Q: The target is a bacterial extracellular solute-binding protein: MRSIQSNHRSNRMSQRLIPLLIAAAAFATPAAAADDLLKKPWNDIIDQAKQEGEVVWYNWFLQPRFRELSKGFEEKYGIKVTIPDGTSDGNQNKFLAERDRAEGDIDVMSLGGDQLPKFDVTAYFLGPLDILPGYAKLRTKINGGDGKGYAVAFWGNQTGLAYDPTQIDAAKLPQSFDDLTKWIKENPQAFAFNDTRGGGAGNAFLQTVIRATVKPEDIEAANFQVAWDWFAANKANYGFTASNADSLTRLNGGEFQIVSAWEDHLAGLQQKGEIDKRMKFYIPKFGMPGGGNVVGIPANAKHKAAALLFVDWLTSAETQTLLSKEMGAAPVNSDATAVPGGVPAEQRANAVDWLPVKQADAVKAQFLEKVVMGQ

The starting minibinder is: MLTEKEKQQQQFDKDLKIFEKLMENAKTPVDRKIALVLLAAILTEAINGTLGYNGYDDGPVVITVF

Modelled complex:
Amino acid sequence: MRSIQSNHRSNRMSQRLIPLLIAAAAFATPAAAADDLLKKPWNDIIDQAKQEGEVVWYNWFLQPRFRELSKGFEEKYGIKVTIPDGTSDGNQNKFLAERDRAEGDIDVMSLGGDQLPKFDVTAYFLGPLDILPGYAKLRTKINGGDGKGYAVAFWGNQTGLAYDPTQIDAAKLPQSFDDLTKWIKENPQAFAFNDTRGGGAGNAFLQTVIRATVKPEDIEAANFQVAWDWFAANKANYGFTASNADSLTRLNGGEFQIVSAWEDHLAGLQQKGEIDKRMKFYIPKFGMPGGGNVVGIPANAKHKAAALLFVDWLTSAETQTLLSKEMGAAPVNSDATAVPGGVPAEQRANAVDWLPVKQADAVKAQFLEKVVMGQ
Amino acid sequence: MLTEKEKQQQQFDKDLKIFEKLMENAKTPVDRKIALVLLAAILTEAINGTLGYNGYDDGPVVITVF
């Protein structure tokens, strides 16, 4: 407290004789309290979290579903969870704007894993998080970012191939890139991917072709012409759609037998009853990109113990299994149970990283110029 | 300094010009179909964006060419 308001110009300081030297002592305390907190037995952290009574989670995506999911945490611990409306950029801007305050408004913040390099994570976040009971089971590197023990993954989003098992046997699915190239030649217009403007499942297939056909040194240099030659040579063989949902709708209708897709998008459409639940998803052995999102606890969080407990709950095997089952997330806890009829756990090893931002931007620009417009 | 909405409008206008070039240069029915798929992708992104689905593939509007 403060209080005192107002972030006025200095005109008011000379009239306020009630010194709030307490604020100076309180200001020095948060760093020392954070160090002490990370040394406590876990049961003491639970007790302190219950005394704090709330946690404010700035998460930009699927907010209604995460508000509903978070009721499980509220019921288990009696701690209120608030998820404000916001965008990824808006939440990050708020985090940076309040970073130097003794206490900020954010207790837990979500980021895409690819956003981690924007931050000095060891300075900006509470950690290391190896105090979490489940820490050894968690991913700390995801989507090209490294949490360095100060942020952990909580959501995996995986691309792969969706297929209709009544149209193609699982044993005949392409597992090498050469097998896919042969398959689309033998089954023209039965495989599709979408344009990159229609979502990331299309970009995932572009990067898949690049990883399969372009030498690593040329990938680093953004010299992708071999991949564009593959698209030109196979123009009659593959289908090209407007979006991932367009691809999945036409898979469901029987036009395509295999499409490039997001795992979570397929699951969501199946839950809405828009895509038949028989449709399957696999991560081929040649690999397709997988990424995800992380959470971190701002170093100036008001409710640090509640935030630690919440992050442990969110990343627990039980919660991660529920996220996979209900929302199609790829689990980020190695103890999470594979969903029956879903992606077999051994296929998760086939995931590859997305290309770094500079190369990924070049992929999109070159595909447009060399393949779409080069027609 | 551009707002997010202004950046989206600039990208939409740029993509529309690309569609115009593809349609003007189209020589075959396949060329026209490719151009129409691009337009469908542009419109899908724009409409779902106004409904709050920016940056995520699960928007409610689906446009199909074929």
């Amino acid at each position: 407290m403060r209080s005192i308001q107002s972030n006025h110009r200095s005109n008011r300081m000379s009239q306020r004789l009630i010194p709030l030297l307490i604020a100076a002592a309180a200001f020095a305390t948060p760093a020392a309290a954070a160090d002490d907190l990370l040394k406590k037995p876990w049961n003491d952290i639970i007790d302190q979290a219950k005394q704090e009574g709330e946690v404010v989670w700035y998460n930009w995506f699927l907010q209604p579903r995460f508000r509903e999911l978070s009721k499980g945490f509220e019921e288990k611990y009696g701690i209120k969870v608030t998820i404000p409306d916001g965008t990824s950029d808006g939440n990050q801007n708020k985090f940076l704007a309040e970073r130097d305050r003794a206490e900020g408004d954010i207790d837990v913040m979500s980021l895409g894993g690819d956003q981690l390099p924007k931050f000095d994570v060891t300075a900006y976040f509470l950690g290391p998080l190896d105090i979490l009971p489940g820490y050894a089971k968690l991913r700390t590197k995801i989507n090209g970012g490294d949490g360095k023990g100060y942020a952990v993954a909580f959501w995996g989003n995986q691309t792969g191939l969706a297929y209709d098992p009544t149209q193609i046997d699982a044993a005949k699915l392409p597992q090498s890139f050469d097998d896919l190239t042969k398959w689309i030649k033998e089954n023209p217009q039965a495989f599709a991917f979408n344009d990159t403007r229609g979502g990331g499942a299309g970009n995932a297939f572009l990067q898949t072709v690049i990883r399969a056909t372009v030498k690593p040194e040329d990938i680093e240099a953004a010299n992708f012409q071999v991949a564009w030659d593959w698209f030109a040579a196979n123009k009659a063989n593959y289908g090209f759609t407007a979006s991932n949902a367009d691809s999945l709708t036409r898979l469901n209708g029987g036009e395509f037998q295999i499409v490039s897709a997001w795992e979570d998008h397929l699951a969501g459409l199946q839950q809405k009853g828009e895509i038949d639940k028989r449709m399957k998803f696999y991560i081929p052995k040649f690999g397709m990109p997988g990424g995800g999102n992380v959470v971190g606890i701002p170093a100036n969080a008001k409710h640090k113990a509640a935030a630690l407990l919440f992050v442990d709950w969110l990343t627990s095997a039980e919660t991660q299994t529920l996220l996979s089952k209900e929302m199609g997330a790829a689990p980020v806890n190695s103890d999470a149970t594979a969903v029956p009829g879903g992606v077999p756990a051994e296929q998760r090893a086939n995931a590859v990283d997305w290309l770094p931002v500079k190369q990924a931007d070049a992929v999109k620009a070159q595909f447009l110029e060399k393949v779409v417009m080069g027609q | 300094m551009l707002t997010e909405k202004e950046k989206q409008q600039q990208q939409f206008d740029k993509d529309l010009k690309i569609f115009e070039k593809l349609m003007e240069n189209a020589k075959t029915p396949v060329d026209r179909k490719i151009a129409l798929v691009l337009l469908a992708a542009i419109l899908t992104e724009a409409i779902n964006g106004t409904l709050g689905y920016n940056g995520y593939d699960d928007g409610p509007v689906v446009i199909t060419v074929f």

A: All structures and binding effects described here are computed, with none measured.

Q: What do the binder swaps E45Y and V62W do?

A: They are predicted to destabilize the complex severely. In the starting design, E45 on helix 2 grazes target R197, while loop residue V62 rests against target A245 and D246. The mutant has no reliable placement. Tryptophan may be too bulky at 62, though either swap could be responsible.

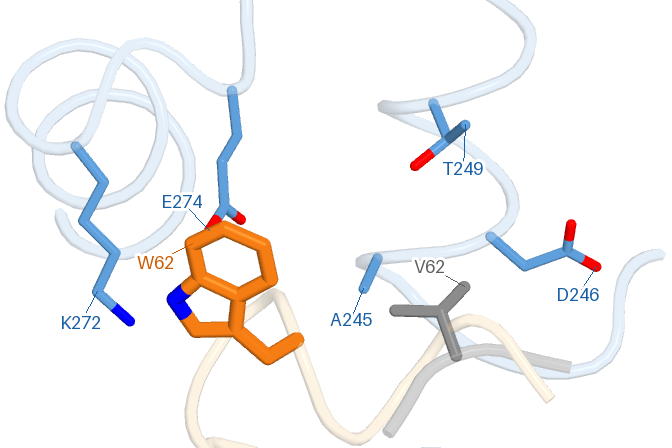
V62W is overlaid on the earlier pose, with the old side chain gray, the new one orange, and target residues including A245 and D246 blue. Only one of the repeated predictions is pictured each time, with dashes for its possible hydrogen bonds; some don't hold up in repeat predictions, and the text doesn't count them.

Q: What about T64E and F66E in the binder's tail?

A: This mutant comes out far behind in the prediction. T64 hydrogen-bonds to target D246 and lies against R250, which F66 only brushes. No dependable pose remains, perhaps because glutamate at 64 replaces a hydrogen-bond donor with a charge that D246 repels.

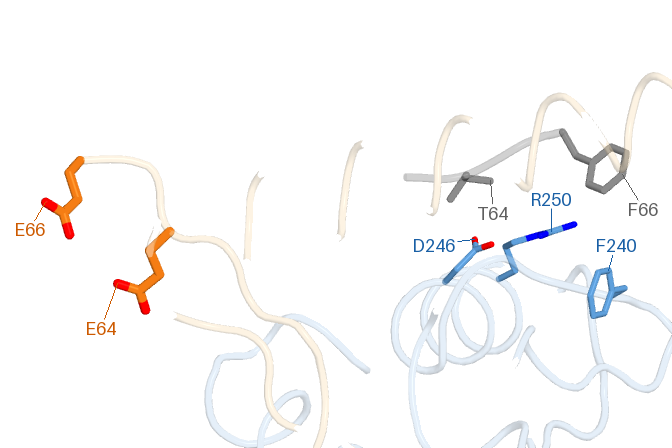
T64E and F66E are overlaid on the earlier pose near target D246 and R250.

Q: And D57G with G59D in the loop?

A: The pair is predicted to boost binding and becomes the baseline. D57 hydrogen-bonds to target W262 and, through its backbone, H265. In the mutant's shifted pose, the G57 backbone bonds to target K272, and position 59, previously without a steady partner, bonds to H265. The acid may be better placed there, though glycine's flexibility could also matter.

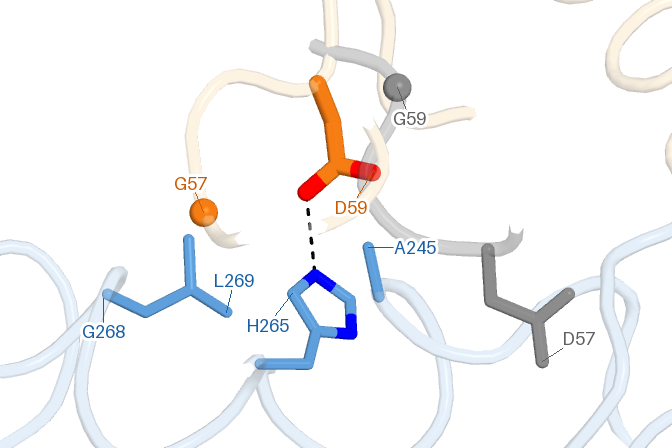
D57G and G59D appear near target A245 and H265, with the old binder laid onto the new pose.

Q: How do Y56G and T64Y fare?

A: They are predicted to diminish binding sharply. Binder Y56 nestles among target F61, L62, W155 and D264 and hydrogen-bonds to N293. Glycine removes that ring, while tyrosine at 64 probably disturbs the bond to target D246. Either could explain why no convincing pose emerges.

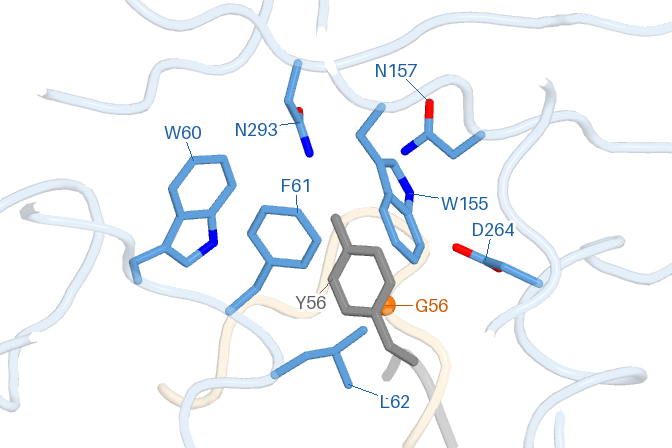
Y56G is shown with target F61, L62, W155, D264 and N293.

Q: What happens with L22A and Y53I?

A: The mutant comes out behind in the prediction. On helix 1, L22 touches target V372 and M373, whereas alanine reaches only V372. Loop position 53 loses its faint contact with target W60. The pose also differs, so the cause is hard to assign.

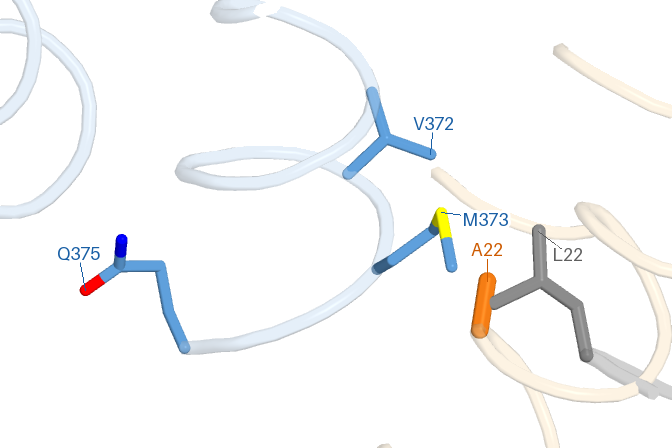
L22A is shown beside target V372 and M373.

Q: And V37T with L38F, on helix 2?

A: Predicted binding is essentially unchanged, so the baseline stays. Threonine, similar in shape to valine, keeps the contacts with target F240, T241 and A242. F38 retains target R197 and adds L368, and binder I42 now meets R197, without evident benefit.

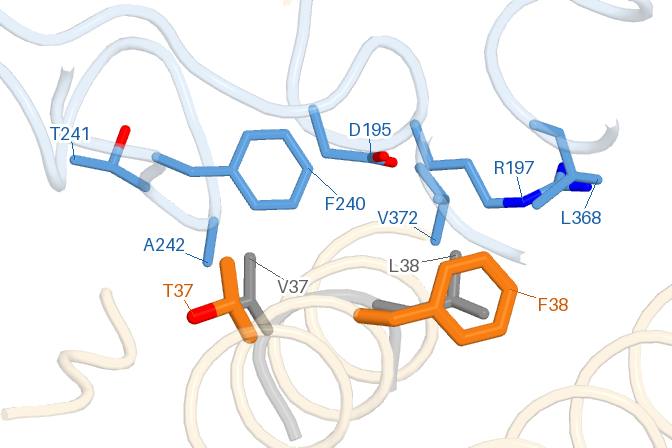
V37T and L38F appear with target R197, F240, T241, A242 and L368.

Q: What do A41I and T44S do on that helix?

A: They are predicted to destabilize the complex greatly. A41 sits against target D195 and A242, and T44 skims S243. The mutant cannot be placed with confidence. Isoleucine may overfill the space at 41, but its effect is not isolated.

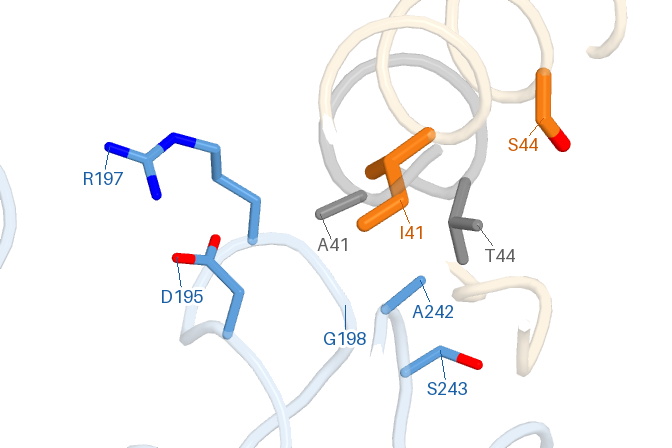
A41I and T44S are overlaid on the earlier pose near target D195, A242 and S243.

Q: How about N54D and V62A?

A: That mutant falls far behind in the prediction. Binder N54 only grazes target W60, while V62 covers A245 and D246. No trustworthy pose remains, possibly because of the added charge, reduced packing at 62, or both.

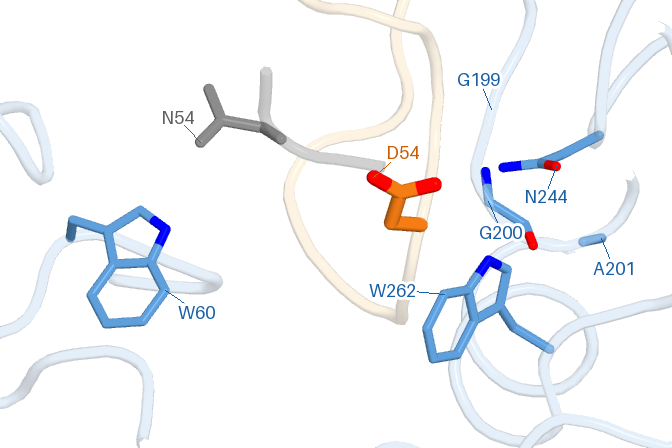
N54D is overlaid on the earlier pose near target W60, N244 and W262.

Q: And Y53L with I63A?

A: These swaps are predicted to diminish binding greatly. Y53 lightly touches target W60, as I63 does A242 and D246, yet the mutant has no reliable pose. Such faint contacts do not explain the loss; these residues might help shape the binder's loop.

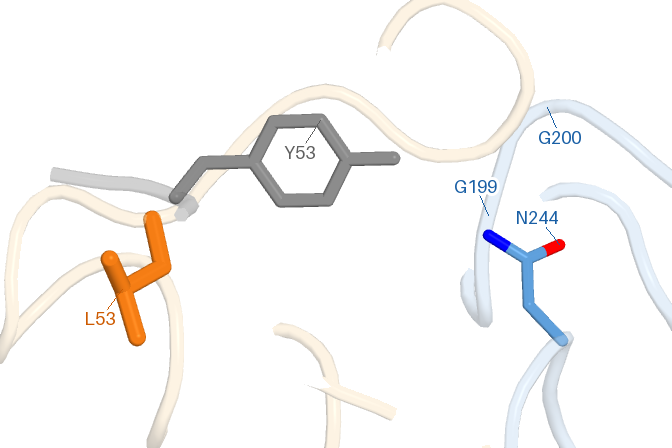
Y53L is overlaid on the earlier pose near target G199, G200 and N244.

Q: What if V37T is paired with G49F?

A: This pair is predicted to stabilize the complex, and both swaps join the baseline. T37 keeps valine's contacts with target F240, T241 and A242. Position 49 on helix 2 has no steady partner before or after, and binder T64 loses contact with target R250. The contacts leave the gain unexplained.

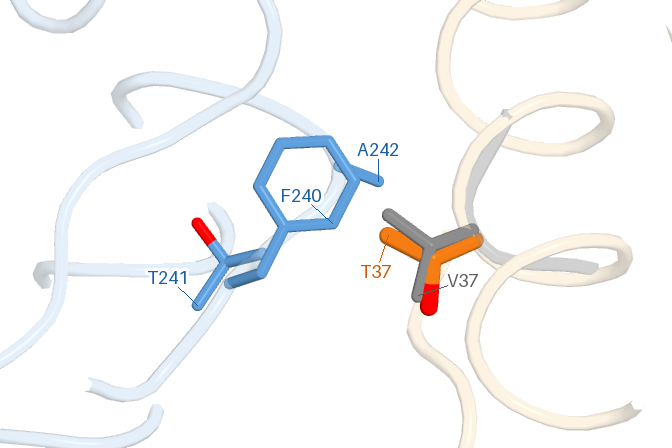
V37T is shown against target F240, T241 and A242.

Q: What follows from T37M and G55H?

A: The mutant lands far behind in the prediction. M37 keeps target F240 and T241 but loses A242. Where G55 brushes target H265, H55 lies against W262 and hydrogen-bonds to D264. However, the pose shifts, binder D59 loses its bond to H265, and V62 leaves target A245 and D246. The added bulk may displace the loop.

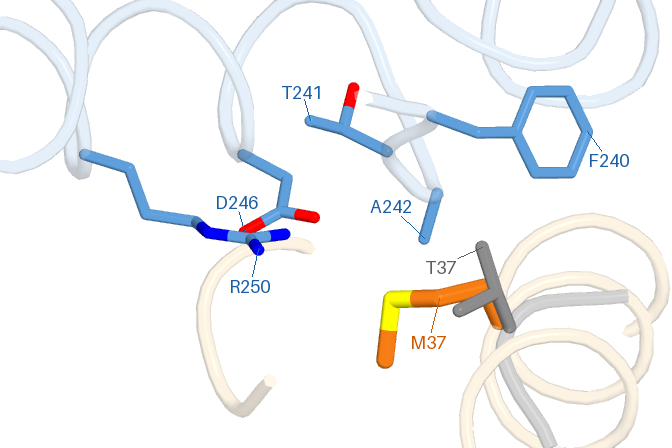
T37M is shown with target F240, T241 and A242.

Q: And Y53D with G57N?

A: They are predicted to diminish binding. Position 53 has no steady contact either way. The backbone bond from G57 to target K272 gives way to a glancing contact with H265. Binder Y56 also loses target D264 and N293, and D59 its bond to H265, suggesting that the loop may depend on glycine's backbone freedom.

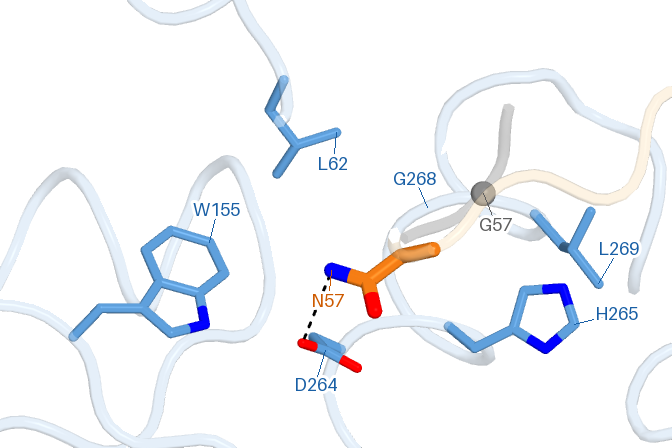
G57N is shown near target D264, H265 and G268.

Q: What do I18T and F66R do?

A: They come out ahead in the prediction and enter the baseline. On helix 1, T18 touches target L368 and M373, as isoleucine does. R66 replaces an unengaged phenylalanine and sits near target R250, a normally unfavorable pairing of like charges. Binder D59 gains contact with target A245 and T64 regains R250, so the benefit may be indirect.

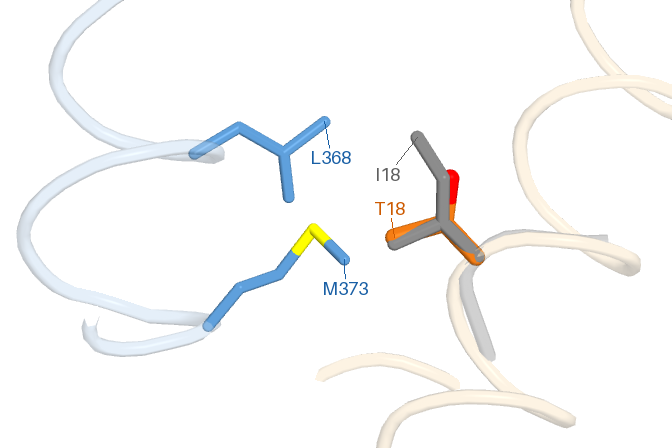
I18T is shown beside target L368 and M373.

Q: How do L22A and Y53I fare on this baseline?

A: They are again predicted to destabilize the complex. Y53 now hydrogen-bonds to target H265, which isoleucine's side chain cannot do. A22 keeps target V372 and adds M373. Binder N25 gains a bond to the M373 backbone, and V30 and I34 meet target K235. But L38 loses target R197, and Y56 loses W155 and D264, losses that apparently outweigh the gains.

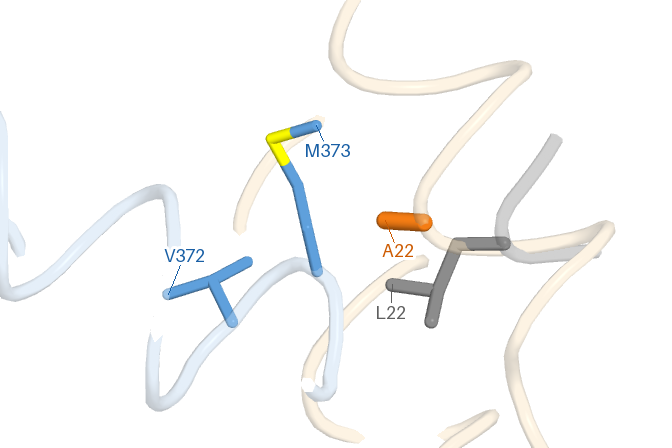
L22A is shown with target V372 and M373.

Q: Which design is best overall?

A: The one carrying I18T, V37T, G49F, D57G, G59D and F66R. It comes out far ahead of the start in the prediction, with a confidently modelled interface: MLTEKEKQQQQFDKDLKTFEKLMENAKTPVDRKIALTLLAAILTEAINFTLGYNGYGDDPVVITVR

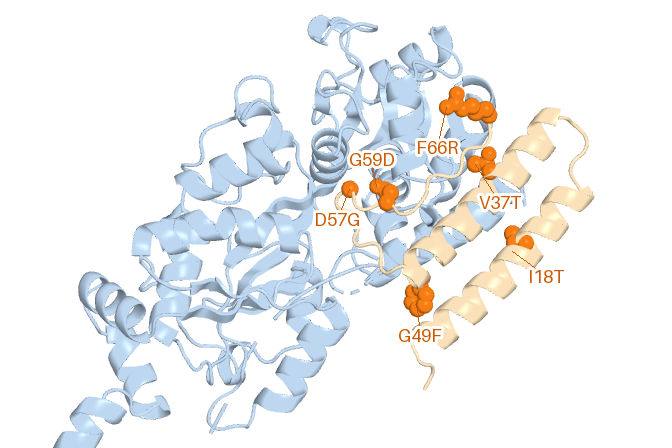
The whole final complex shows the target in pale blue, the binder in pale orange, and side chains that differ from the start as orange spheres.

Q: What does this target want from a binder?

A: In the binder's loop, the predictions favor tyrosine at 56, its ring against target F61, L62 and W155, with a hydrogen bond to N293. They favor glycine at 57 bonding to target K272, and Y53 and D59 bonding to H265. Compact, branched V62 and T64 suit the surface around target D246, with threonine supplying a hydrogen bond.

On the helices, they favor valine or threonine at 37 against target F240 to A242, a small alanine at 41, leucine or phenylalanine at 38 beside target R197, and T18 and L22 against the nonpolar patch of L368, V372 and M373.

They disfavor mutants that add bulk at 37, 41 or 57, resize 62, put an acid or a ring at 64, or remove the tyrosine at 53 or 56. Because the swaps come in pairs, each single-position preference remains an inference.